Q: What chemical problem does this site on the bacterial ribosomal silencing factor RsfS pose?

A: Its surface mixes aliphatic and aromatic side chains with charged groups, so a nanobody must cover greasy patches without stranding polar atoms. All structures and effects here are computed by a predictive model, not measured.

Q: Positions are numbered sequentially along each chain.

The target is: MHCLTTEKSHLAINSKERVQSCIDACHSRNALDVVALDISGLTTIADYFIICSGTSEIQMRAVAEAVEDVFDKEKLPCRREGTGKWLLVDGGDVIIHIFHEDTRRFYELEKLWADAKVMGD

The starting nanobody is: QVQLQESGGGLVQAGGSLRLSCAASGSEYSIDLMGWYRQAPGKQRELVAVIFDGAIYYADSVKGRFTISRDNAKNTVYLQMDSLRPEDTAVYYCNAGDLINLHGNYWGQGTQVTVSS

Computed backbone of the complex, before any changes:
């Protein structure tokens, strides 16, 4: 049985599937401009960054909570960092950055990572 | 708390070169992102170059002319600036951070680069 393992109930969800669940969680709370970046070939820190925005700190916290639920349902550890206009949910292999729109515009984080995906592919 | 110390700015003629250095000290957290930004008089800050765990990115305006590098043993980032143009005149700021813990978004005091025609 173990040699013929099905993908259904006993397999760990891989990072790509978790990225999609986190994207869906962001959208479920109306996060804006959700971008996922594959950094797995570029660093050992994480496999994926997800970057999104909210229009208020209340919405940003709701987005973070929805993302944390993805990890909780999978029984995987995660932690929240940051306050105010920049939040982060660290799930180890997937890291989610949640900005207020103004703060995102200031740092331009996803713009910096666009070249990395091209170079790291 | 991280302290950033920039050096290497100055006055140079167009076509010349300068090398900026930024040494990081006092870090109680890992620093995984280091980079250079610049701000010309009357303009908004713009990204020049960034290095993250070996991956390197340049603004289009400096590609092929500027080279960023990092010496992990000295915890120092460098910006080699070649073929300098008057439009490169700006205050250059070192930036360092920890994108995983968000415990710092550290800035240096800036170093002036002036390129005369």
């Amino acid at each position: 049985m173990h040699c013929l393992t099905t993908e259904k109930s006993h397999l760990a969800i891989n990072s790509k599937e978790r990225v999609q669940s986190c994207i869906d969680a962001c959208h479920s709370r109306n996060a804006l401009d959700v971008v996922a970046l594959d950094i797995s070939g570029l660093t050992t820190i994480a496999d994926y960054f997800i970057i999104c925005s909210g229009t208020s700190e209340i919405q940003m916290r709701a987005v973070a909570e929805a993302v944390e639920d993805v990890f909780d349902k999978e029984k995987l550890p995660c932690r929240r960092e940051g306050t105010g206009k920049w939040l982060l949910v660290d799930g180890g292999d997937v890291i989610i950055h949640i900005f207020h729109e103004d703060t995102r515009r200031f740092y331009e984080l996803e713009k910096l990572w666009a070249d990395a995906k091209v170079m790291g592919d | 708390q991280v302290q950033l110390q920039e050096s290497g700015g100055g006055l140079v003629q167009a076509g010349g070169s300068l090398r900026l250095s930024c040494a990081a000290s006092g870090s109680e957290y890992s620093i995984d992102l280091m980079g250079w930004y610049r701000q010309a008089p009357g303009k908004q800050r713009e990204l020049v170059a960034v290095i993250f765990d070996g991956a390197i990115y340049y603004a289009d305006s400096v590609k092929g002319r500027f080279t960023i590098s990092r010496d992990n043993a000295k915890n120092t980032v460098y910006l080699q600036m070649d073929s300098l143009r008057p439009e490169d005149t700006a205050v250059y700021y070192c930036n360092a951070g920890d994108l995983i813990n968000l415990h710092g978004n550290y800035w240096g005091q800036g170093t002036q680069v002036t390129v005369s025609s």

The first round changes I to F at position 100, in CDR3. The isoleucine packs on target I45, and its backbone hydrogen-bonds to target R79. What happens?

A: The variant ranks worse and has no reliable pose. A rigid ring may fit poorly here.

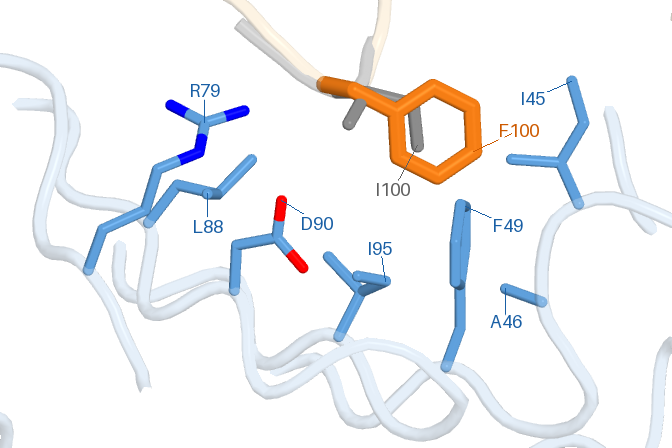
I to F at position 100 near target I45, R79 and D90, with the old side chain gray, the new one orange and target residues blue. Dashes in these pictures mark polar contacts in a single prediction; the description keeps to bonds found in a majority of the models.

Q: What about F to I at position 52, in CDR2, with L to P at 102, in CDR3? F52 touches target T43, I45 and W113, while L102 covers target G82 and W86 through L88.

A: The pair underperforms in silico. Its placement is uncertain, and neither substitution can be singled out.

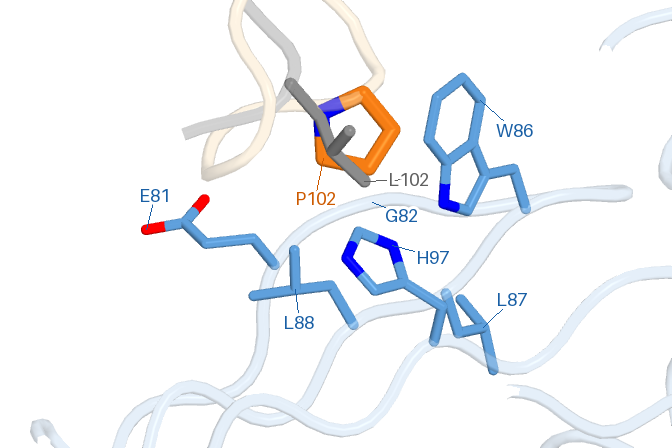
L to P at position 102, near target W86, L87 and L88.

Q: And L to T at position 99, where the CDR3 leucine rests on target L109?

A: Binding is less likely, by the model. No dependable pose emerges, but threonine is probably too short and polar for this greasy spot.

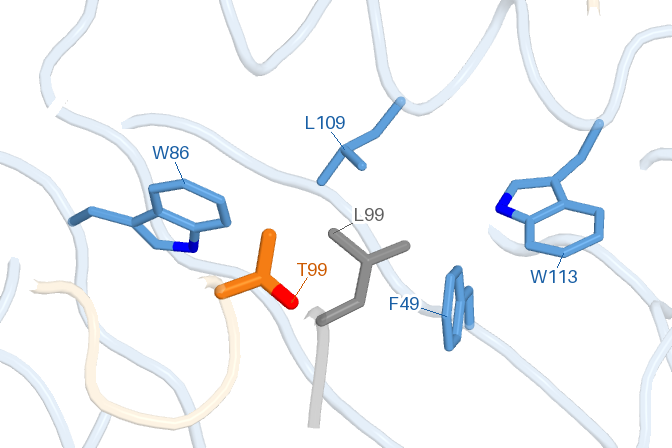
L to T at position 99, near target F49, L109 and W113.

Q: In CDR1, L33 has no consistent target contact. How does L to R at position 33 fare?

A: It ranks better and becomes the working design. The arginine only grazes target W86 and Y107, too little to explain the gain.

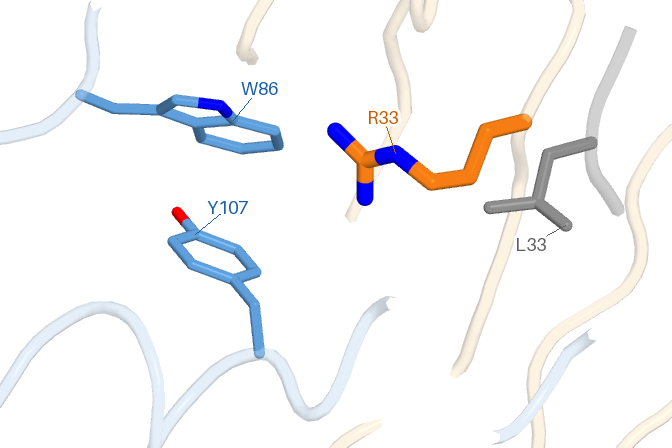
L to R at position 33, near target W86 and Y107.

Q: Next come F to R at position 52 and I to H at 100. F52 now lies against target I45, L112 and W113, while I100 touches target I95 and keeps its backbone bond to R79.

A: The ranking is essentially unchanged, so the working design stays. R52 contacts target L112 and W113 and forms a salt bridge with D115, while H100 packs on target I45 and I95. Lost hydrogen bonds to target R79 and T43 may offset the gains.

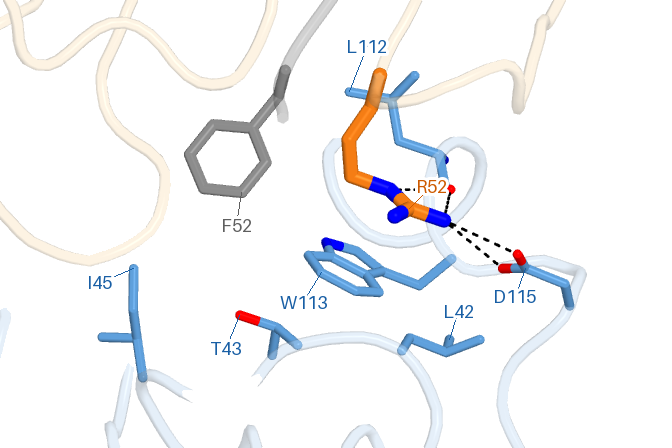
F to R at position 52, near target L112, W113 and D115.

Q: Suppose R to Y at position 33, barely in contact, accompanies F to I at 52, beside target I45, L112 and W113?

A: This is computed to be strongly unfavorable. Without a trustworthy pose, the cause remains open.

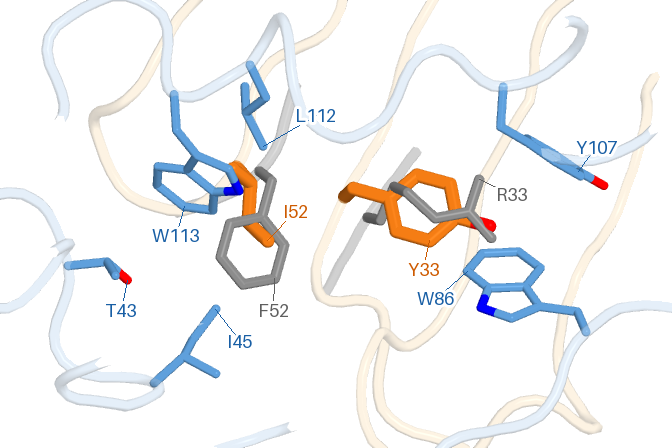
F to I at position 52 and R to Y at 33, near target I45, W86, Y107 and W113.

Q: What of D to E at position 53 with I to R at 100? D53, in CDR2, hydrogen-bonds to target T43, and I100 meets target R79 and I95.

A: The pair outperforms the working design in silico and replaces it. E53 reaches both target T43 and T44. R100 keeps the isoleucine's contacts, adding a salt bridge with target D90 and hydrogen bonds to the backbone of I45 and G92. Longer side chains plausibly bring these polar partners within reach.

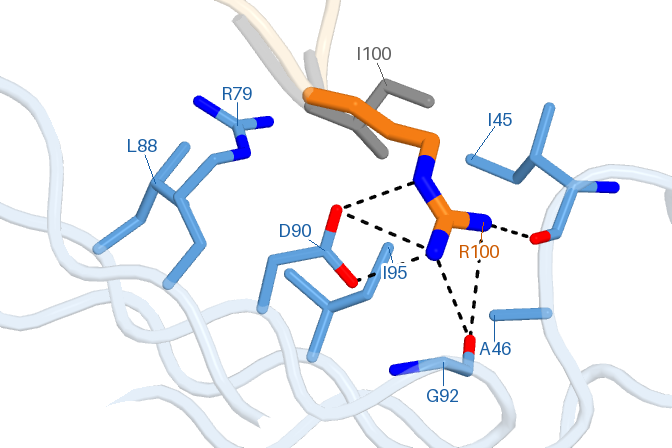
I to R at position 100, near target I45, D90 and G92.

Q: Then F to Y at position 52 and L to G at 99? Both old residues touch target I45 and W113, and L99 also packs on target F49 and L109.

A: A much weaker binder is expected. Y52 extends to target F49 and L109, but G99 makes only glancing contacts. Removing leucine from that hydrophobic cluster is the likely cost, though tyrosine may contribute.

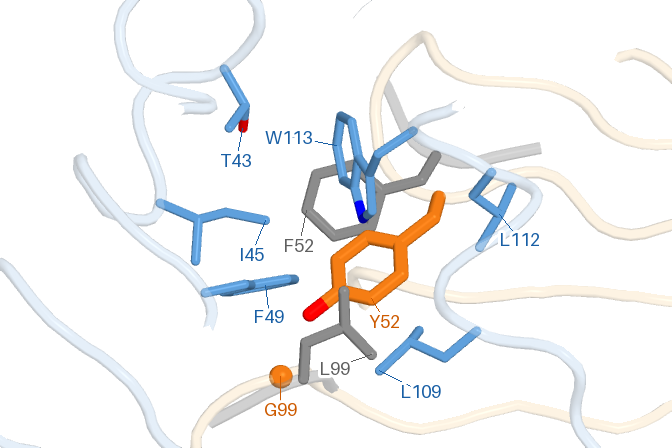
F to Y at position 52 and L to G at 99, near target I45, F49, L109 and W113.

Q: E53 hydrogen-bonds to target T43 and T44. What does E to N at position 53 do?

A: It ranks worse. N53 holds only target T43, suggesting that glutamate's reach or charge helps engage T44.

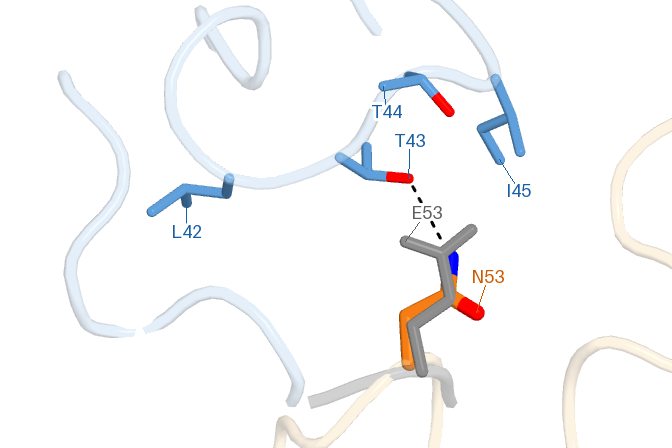
E to N at position 53, near target T43 and T44.

Q: And A to R at position 55, where the CDR2 alanine just brushes target L112 and W113?

A: This is computed to be favorable and is carried forward. R55 packs on target L42 and W113, hydrogen-bonds to the L112 backbone and pairs with D115. That apparently outweighs losing the bonds from binder E53 to target T44.

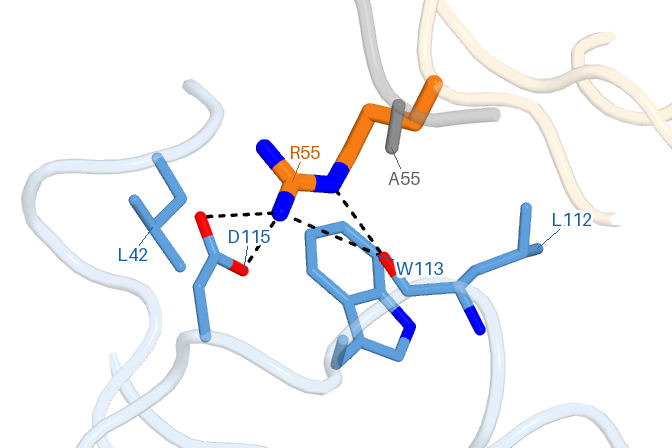
A to R at position 55, near target L112, W113 and D115.

Q: Consider N to S at position 95 with R to Y at 100. N95, in CDR3, skims target Y107, while R100 bonds to target D90, R79 and the backbone of I45 and G92.

A: The variant is far less likely to bind, by the model. S95 has no lasting contact, and Y100 engages only target D90, without a salt bridge. Binder N105 and W107 also lose target Y107, so the disruption seems to spread.

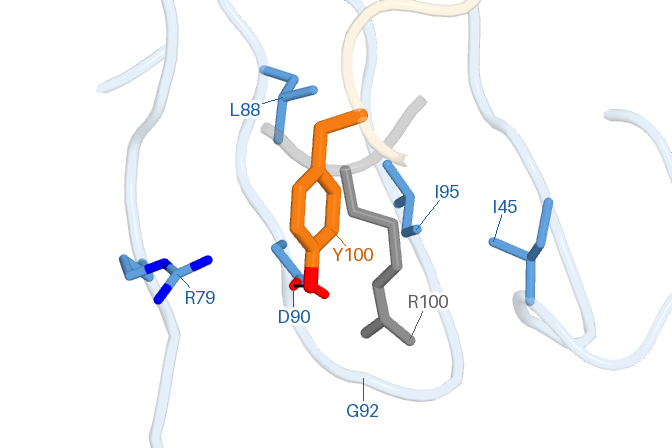
R to Y at position 100, near target R79, D90 and G92.

Q: How about R to Y at position 55 and R to L at 100, whose arginines pair with target D115 and D90 respectively?

A: Together they underperform in silico. Y55 contacts only target L42, and L100 retains target R79 and I95. Both salt bridges vanish, a plausible cause.

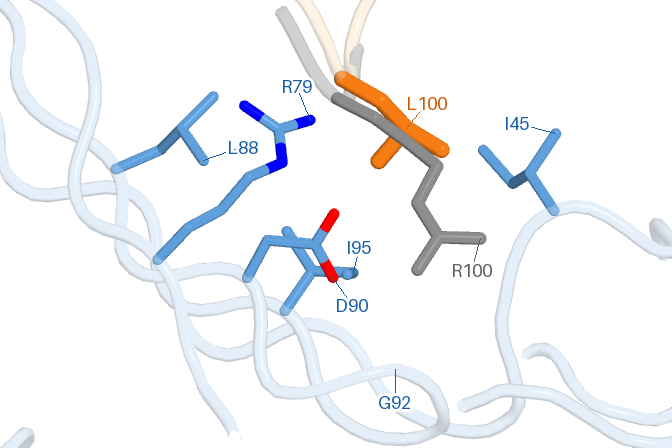
R to L at position 100, near target R79, D90 and I95.

Q: Another round makes F to V at position 52 and Y to N at 57. F52 packs on target I45, L112 and W113, and Y57, also in CDR2, hydrogen-bonds to target K111.

A: The result is expected to be a stronger binder and becomes the working design. V52 keeps target L112 and W113, while binder D32 picks up target I45. N57 hydrogen-bonds to target E108 and packs on K111 and L112. Smaller residues may seat the loop better, but their separate effects are unknown.

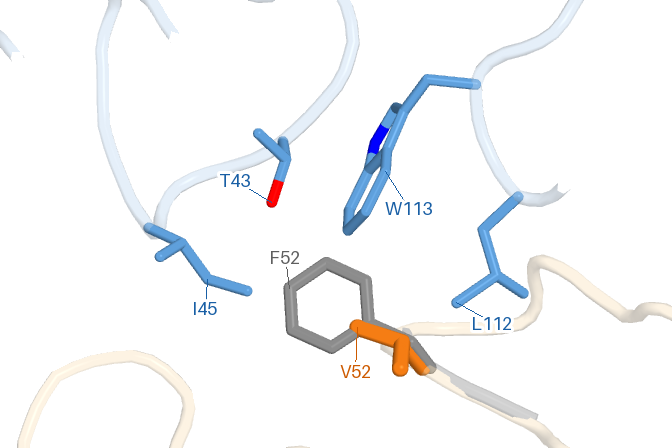
F to V at position 52, near target I45, L112 and W113.

Q: What about R to Y at position 100 alone, where arginine links to target D90 and nearby backbone?

A: It ranks worse. Y100 merely packs on target I45, which suggests that the arginine's polar network matters in itself.

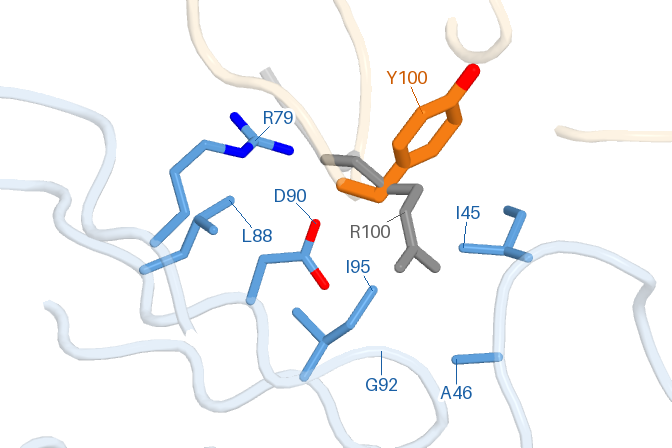
R to Y at position 100, near target I45, D90 and G92.

Q: And that same substitution with I to V at position 56, a CDR2 residue scarcely touching target L112?

A: It is computed to be unfavorable too. V56 stays peripheral and Y100 keeps only the backbone bond to target R79, again implicating the missing arginine.

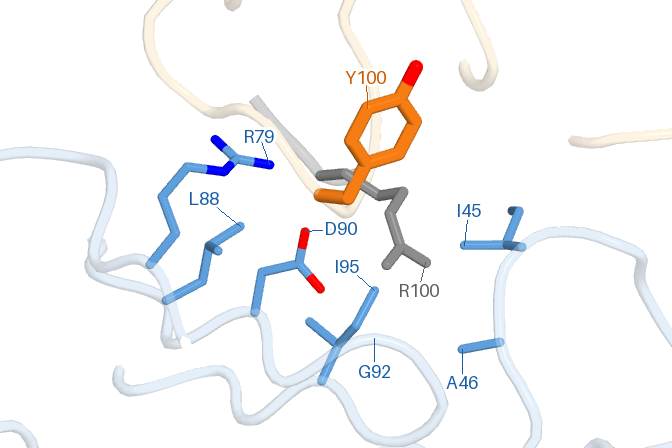
R to Y at position 100, near target R79, D90 and I95.

Q: What follows from L to M at position 102 and N to V at 105? L102 covers target E81, G82 and W86 through L88, and N105, in CDR3, hydrogen-bonds to target Y107.

A: The variant ranks about level, and the working design stands. Neither new residue holds a stable contact. Added contacts from binder R33 and R55 might compensate, but the explanation is unclear.

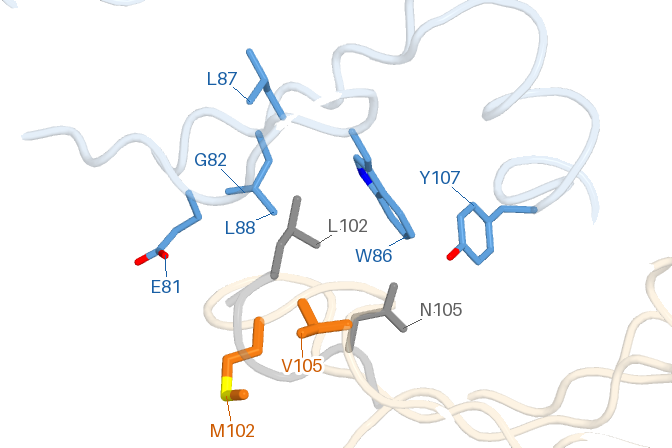
L to M at position 102 and N to V at 105, near target W86, L88 and Y107.

Q: Which design is best overall?

A: The one carrying R33, V52, E53, R55, N57 and R100. It ranks far better than the start, with a confidently predicted interface.

Its sequence is: QVQLQESGGGLVQAGGSLRLSCAASGSEYSIDRMGWYRQAPGKQRELVAVIVEGRINYADSVKGRFTISRDNAKNTVYLQMDSLRPEDTAVYYCNAGDLRNLHGNYWGQGTQVTVSS

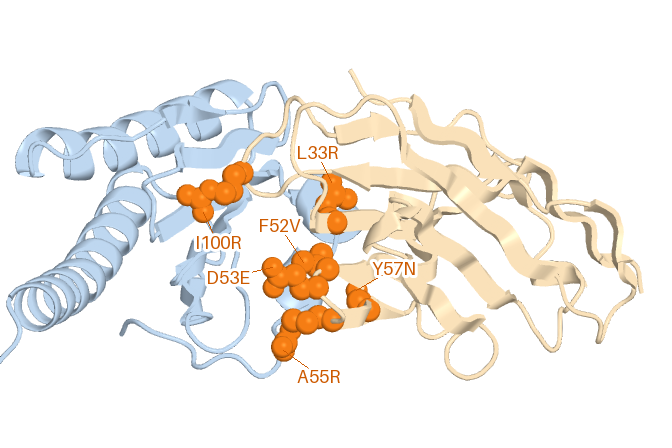
The final complex, with the target pale blue, the binder pale orange and side chains that differ from the start as orange spheres.

Q: What does this target want from a binder?

A: The predictions favor a hydrophobic center with long polar side chains around it. Binder L99 fills the cluster of target I45, F49, L109 and W113, while framework Y37 and W107 cover target F106 and Y107. Arginines at 100 and 55 reach target D90 and D115 plus backbone oxygens, and glutamate at 53 engages the target's threonines. Arginine is also favored at 33, as is valine at 52 together with asparagine at 57.

The model disfavors a small residue at 99, phenylalanine or tyrosine at 100, and asparagine at 53. Isoleucine at 52 is suspect, though it only appears in pairs. Binder L102 and N105 contact the target but appear replaceable by methionine and valine, so a visible contact need not be essential.